Mutating a nanobody against a PTS EIIB type-3 domain-containing protein

Target sequence: MKKIYLFCSAGMSTSMLAQEMQNVADAHGLPLEVKAYSHSKIGDIVEQLHPDCILLGPQVKYLYEETNRRFKETAPVAVIDASDYGMMNGEKVLKTAIKLIKSFKK

Starting nanobody, numbered sequentially along the chain: EVQLQASGGGLVQPGGSLRLSCAASGISVSRLFMSWYRQAPGKQREVVATIDSDGTPSYQDSVEGRFTISRDMAKNTVYLQMNSLKPEDTAVYFCNAFDDDGRGGEYWGQGTQVTVSS

This is the structural model for those sequences.
Amino acid sequence: MKKIYLFCSAGMSTSMLAQEMQNVADAHGLPLEVKAYSHSKIGDIVEQLHPDCILLGPQVKYLYEETNRRFKETAPVAVIDASDYGMMNGEKVLKTAIKLIKSFKK
Amino acid sequence: EVQLQASGGGLVQPGGSLRLSCAASGISVSRLFMSWYRQAPGKQREVVATIDSDGTPSYQDSVEGRFTISRDMAKNTVYLQMNSLKPEDTAVYFCNAFDDDGRGGEYWGQGTQVTVSS
């Protein structure tokens, strides 16, 4: 089970996108867990749950450099494209996350 | 304080048109990624159209060609022009915005009812 976690300041929109991604994963039988968390909990969640991919919402893109510096050794970090986020394009965001996981060097 | 005020809903016959307005205060629409969502009874809220801070629009497949999102910088307002309305467009419509500069914050307007019925 691979863990793809989204972190943002917006609860409803991020939860909706995470659910869309989960629906796509389930429809294709992919063993993926997609969940959304508050950006304030990045450190705690990553250290406790060890996600395989860390996605930042566009509203918190200013956190990218710090988050990447801190966690790039354990998981890929990326900012979700604002258009994909705004359009709830769960399929495209999920494909991007899967590509990042596959390309990640341990 | 950032506020969004949605308006312009109503009752219209199939094939008719409506224009929804979302007036922003407390922040310029030039800084916002703005969206229209809709929620039909018993369904999940879904995105209909977006306009980014550069003014570039995007649309859900089911409304592309019928709906147009636009903005008026002088009035600090985003519009959704809905043409060729169908009964399946019946929903409460909500405007949404987030600050595209990444300072956080997401804002929702109150819903406005659109009913398409013969």

All structures here are computed models, so every effect on binding is a prediction rather than a measurement.

1. What is the expected effect of the binder mutation D100E? Result: It is expected to diminish binding relative to the starting design, which remains the template, the best design so far. In CDR3, D100 forms a backbone hydrogen bond with target K61. Glutamate keeps the charge but adds a carbon, and the candidate cannot be placed reliably on the target, suggesting that side-chain length matters here.

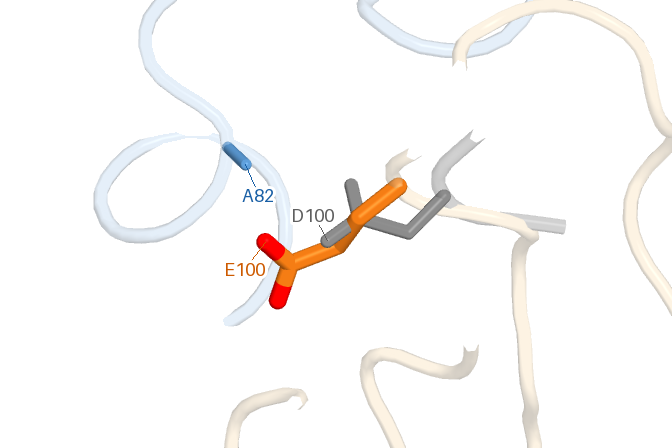
D100E near target A82, with the old side chain gray, the new one orange and target residues blue. Each close-up shows one of several predicted models, with close polar atoms joined by dashes; some don't hold up in repeat predictions, and the text doesn't count them.

2. True or false: T50I+N96L makes the nanobody a weaker binder. Result: True, as predicted, and the template stays. T50 in CDR2 rests against target G86 and M87, while N96 in CDR3 grazes target S13. Replacing both polar side chains with hydrophobic ones leaves the binding position uncertain. Either mutation could be responsible.

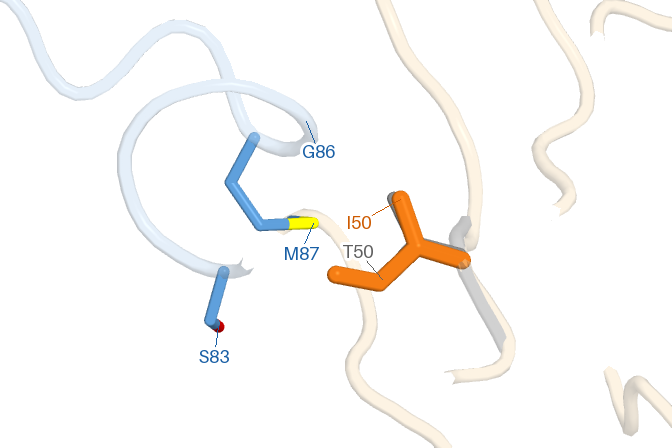
T50I with target S83, G86 and M87.

3. Is S58R worth making? Result: Probably, yes. A gain in binding is predicted, and this candidate becomes the template. S58 in CDR2 contacts target M87. Arginine keeps that contact and also reaches target S83, so its longer side chain likely helps by covering more of this helix.

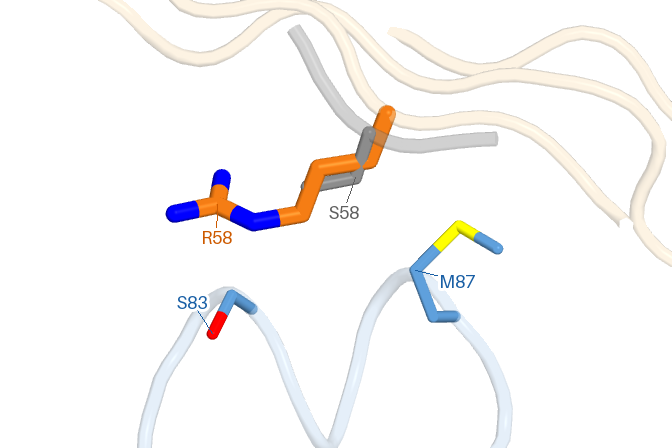
S58R with target S83 and M87.

4. After G102R, how well does the nanobody bind? Result: Probably far less well than the template, which is kept. G102 in CDR3 skims the target stretch from P58 to Y62. With arginine there, no dependable arrangement of the complex emerges. The loop may lack room for a side chain, or need a backbone shape that glycine allows.

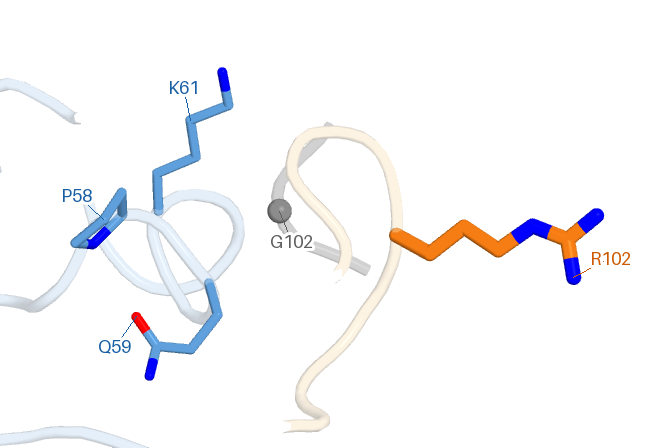
G102R laid onto the earlier design's pose, with target P58, Q59 and K61.

5. How is R103K expected to affect binding? Result: It is expected to weaken it, so R103 stays. At this CDR3 position, arginine and lysine both carry a positive charge and only brush target Q59 and Y62. The contacts do not explain the loss.

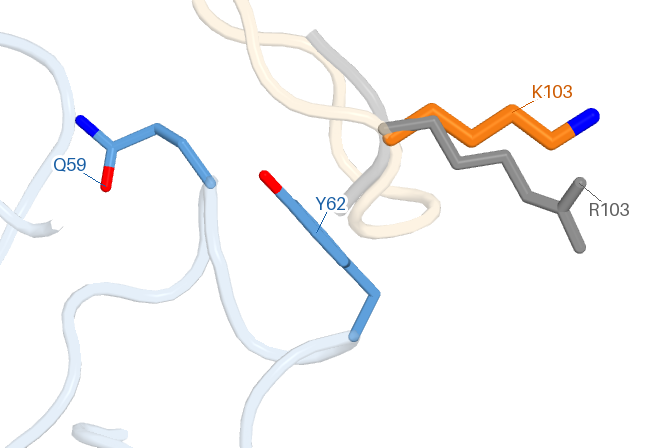
R103K with target Q59 and Y62.

6. True or false: G104L+G105F weakens binding. Result: True, and the predicted loss is large, so the template is unchanged. Both CDR3 glycines lie lightly against target Q59, and G105 also approaches target S9. The candidate has no well-defined position on the target. Bulky side chains could crowd this surface or reshape the loop, though their separate effects are unknown.

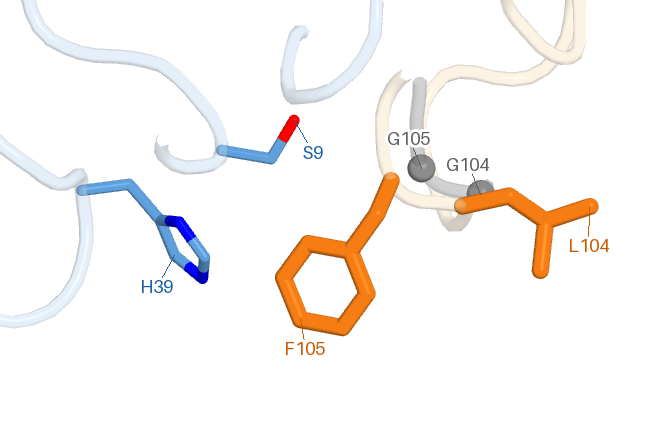
G104L+G105F laid onto the earlier design's pose, with target S9 and H39.

7. Would D101W be worthwhile? Result: Probably not; binding is predicted to fall, and the mutation is dropped. D101 in CDR3 makes only glancing contact with target K61, as does tryptophan. The large ring adds no substantial contact, and removing a negative charge near the lysine may cost some attraction.

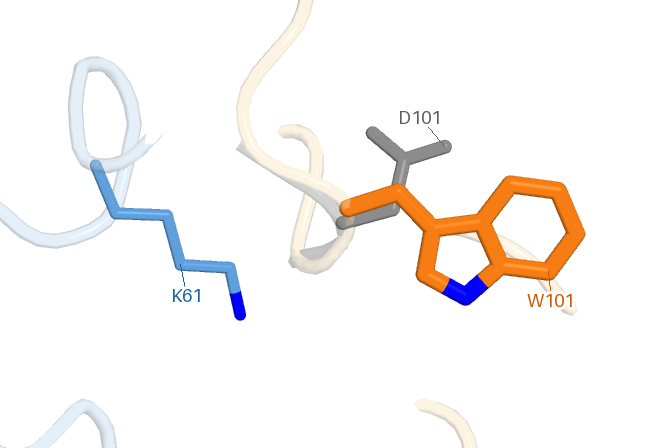
D101W with target K61.

8. How well does the nanobody bind with G102N? Result: Probably much less well, so glycine stays. The light contact with target P58 to Y62 again gives way to an uncertain placement. Asparagine is neutral and much smaller than arginine, so the shared loss points to a need for glycine's small size or backbone freedom, rather than a problem with charge.

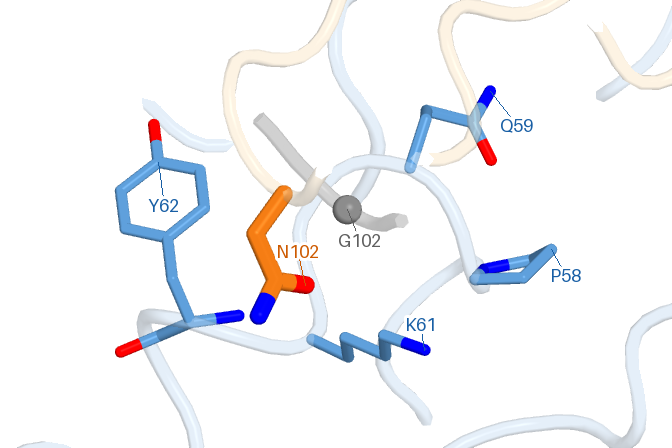
G102N with target P58, Q59, K61 and Y62.

9. What effect should V29L+Y59S have on binding? Result: The pair is expected to enhance it, and both mutations enter the template. Position 29 in CDR1 has no consistent target contact before or after, and position 59 in CDR2 remains at the fringe of target M87. However, binder framework residue Q60 now lies against M87 and hydrogen-bonds to its backbone. A smaller neighbor may let Q60 settle there, but neither mutation is tested alone.

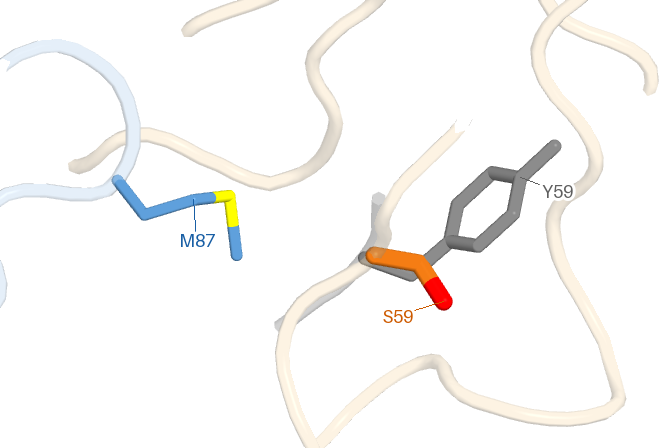
Y59S with target M87.

10. True or false: G104S yields a weaker binder. Result: True in the prediction, so the template keeps G104. In the current template, this glycine forms a backbone-to-backbone hydrogen bond with target Q59. Serine loses the bond and retains only slight contact. Binder R103 gains contact with target Y62, apparently too little to compensate. Even a small side chain seems to disturb this part of CDR3.

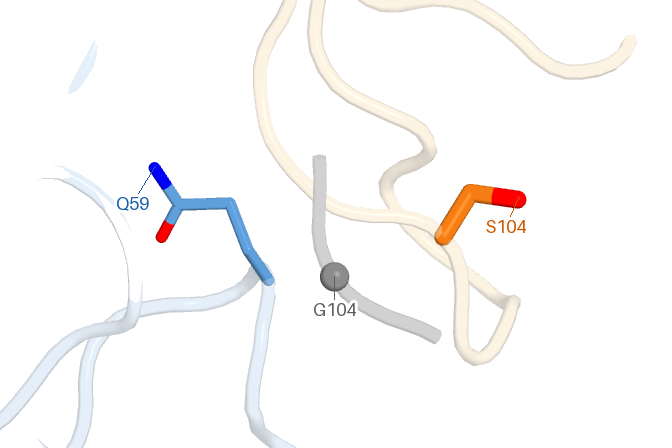
G104S with target Q59.

11. Is S35D worth adopting? Result: Probably not; a steep fall in binding is predicted, and S35 stays. This CDR1 serine just reaches target G86, whereas the aspartate candidate cannot be positioned with any certainty. Burying a carboxylate beside a glycine, with no positive side chain to pair with, is a plausible cause.

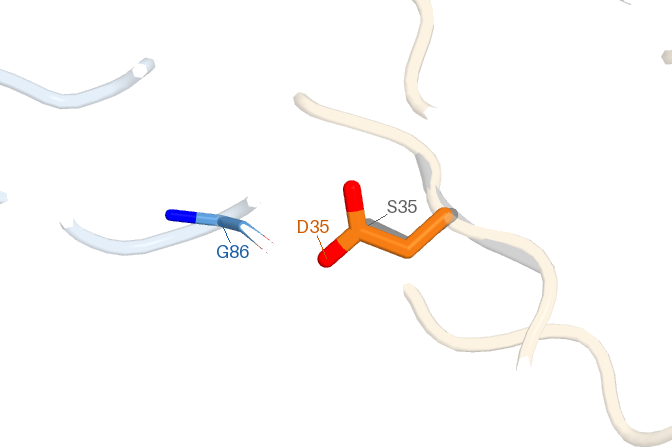
S35D laid onto the earlier design's pose, with target G86.

12. After F33G+G105N, how does binding compare? Result: It is probably far weaker, and neither mutation is kept. F33 in CDR1 covers target A82, S83 and G86, while G105 skirts target S9 and Q59. The candidate removes an aromatic ring and replaces a loop glycine, and its binding position becomes unclear. Either change could account for that.

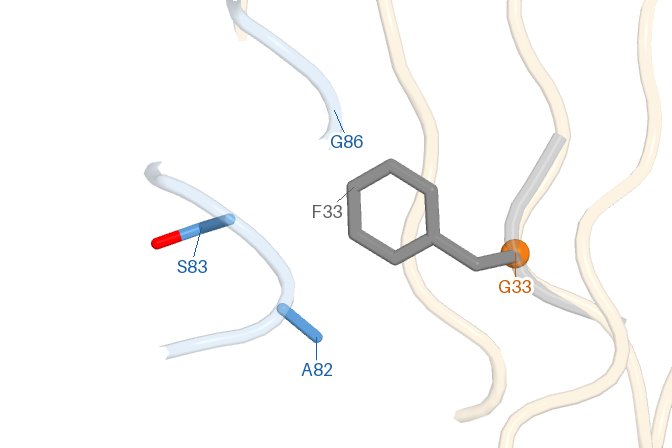
F33G laid onto the earlier design's pose, with target A82, S83 and G86.

13. What is the expected effect of F33M? Result: It is expected to diminish binding sharply, so F33 remains. Methionine keeps the contact with target A82 but gives up S83 and G86. Binder F98 also loses target A82, although binder E106 gains contact with target A10. Hydrophobicity alone seems insufficient: a flat ring may fit these small helix residues better than a flexible chain.

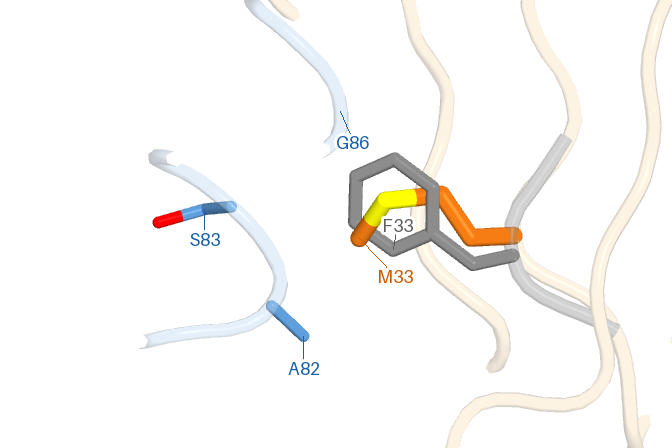
F33M with target A82, S83 and G86.

14. True or false: T50L+D101Y weakens the binder. Result: False; it is predicted to bind more strongly and becomes the template. L50 keeps threonine's contacts with target G86 and M87 and adds S83, while Y101 loses aspartate's faint contact with target K61. Binder R58 gains a hydrogen bond to target S83, binder F98 reaches target G86, and binder D100 meets target P58. Binder F33, meanwhile, gives up target S83 and G86. Leucine may fill the space over the helix better, but the gain belongs to the pair. The earlier T50I came with a different partner, so it offers no clean comparison.

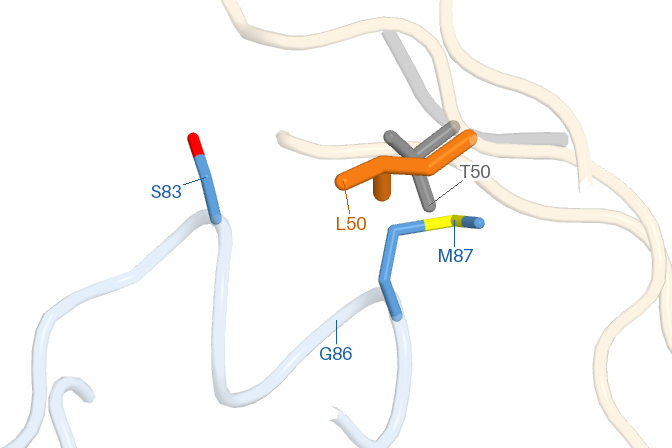
T50L with target S83, G86 and M87.

15. Is D99Y worth trying? Result: Probably, yes. Binding is predicted to improve, and the template takes on Y99. In CDR3, D99 grazes target P58 and Q59, whereas tyrosine grazes only Q59. The hydrogen bonds from binder R58 to target S83 and from binder D100 to target K61 both disappear. These contacts do not account for the gain, which might instead involve loop shape or the removal of a negative charge.

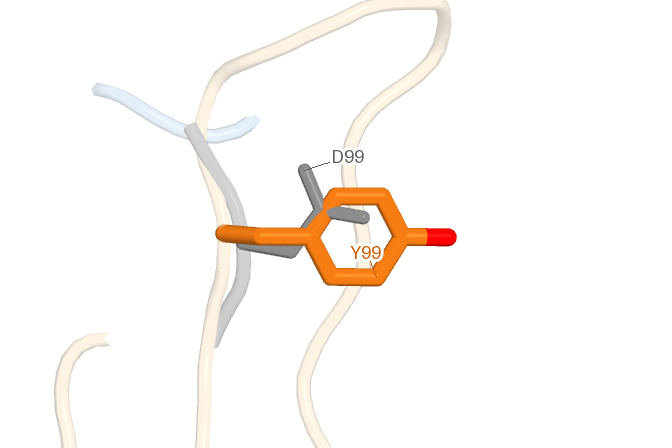
D99Y, with no target residue close enough to be drawn.

16. After S59K+F98W, how well does the nanobody bind? Result: Probably less well, and the template stands. K59, like serine, only brushes target M87. F98 in CDR3 contacts target P58, Q59, A82, Y85 and G86, and tryptophan keeps all but G86. Binder E106 also loses its hydrogen bonds to target Q59 and Y85. The larger ring may displace that polar network, though a contribution from K59 cannot be excluded.

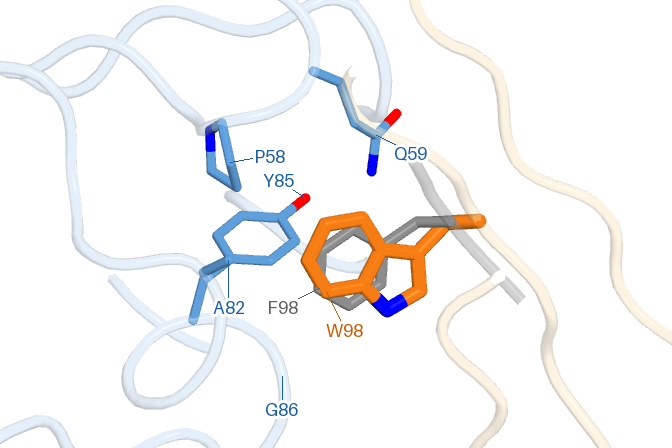
F98W with target P58, Q59, A82, Y85 and G86.

17. What should L50P do to binding? Result: It is expected to diminish it, so L50 is retained. Leucine spans target S83, G86 and M87, but proline reaches only M87. Binder V47 and Q60 also stop nestling against M87. Hydrogen bonds appear from binder S35 to the target G86 backbone and from binder R58 to target S83, yet they seem unable to offset the lost packing. Proline may also distort the binder's strand.

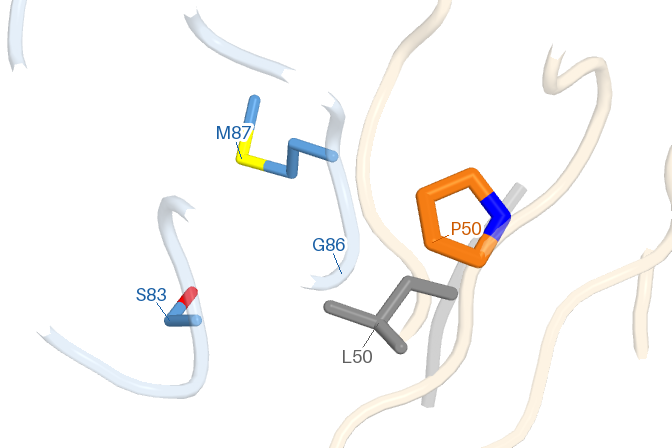
L50P with target S83, G86 and M87.

The best design is candidate 15, carrying V29L+T50L+S58R+Y59S+D99Y+D101Y. It is predicted to bind far better than the starting nanobody, and its interface is modeled with confidence.

Final sequence: EVQLQASGGGLVQPGGSLRLSCAASGISLSRLFMSWYRQAPGKQREVVALIDSDGTPRSQDSVEGRFTISRDMAKNTVYLQMNSLKPEDTAVYFCNAFYDYGRGGEYWGQGTQVTVSS

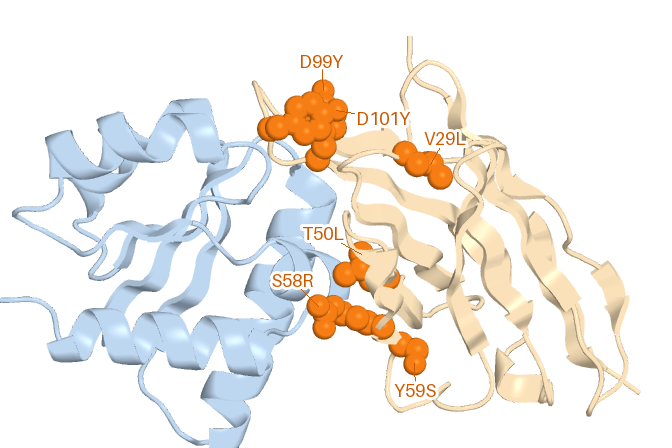
The whole final complex, with the target pale blue, the binder pale orange and the side chains that differ from the start as orange spheres.

The predictions favor close coverage of the target helix running from A82 to M87. On the binder, that means phenylalanine at 33 against target A82, leucine at 50 across target S83, G86 and M87, and the long arginine at 58 over target S83 and M87. Binder D52 hydrogen-bonds to target S83, and binder Q60 to the target M87 backbone. Hydrophobic framework residues meet the target's methionines, with Y37 on M16 and M88, V47 on M87 and M88, and W108 on M12, although these binder positions are never varied.

In CDR3, the models favor phenylalanine at 98, bridging that helix and target P58 and Q59. The short acid D100 forms a salt bridge with target K61, R103 lies against target Y62, and E106 hydrogen-bonds to target S13, Q59 and Y85. Tyrosine is favored over aspartate at 99, for reasons the contacts leave open.

The predictions argue against replacing the binder's glycines at 102 and 104, and less directly at 105, which changes only in pairs. They also disfavor aspartate at 35, proline at 50, tryptophan at 101 and loss of the ring at 33. Even the conservative D100E and R103K are predicted to cost binding, so matching a charge is not enough at those positions.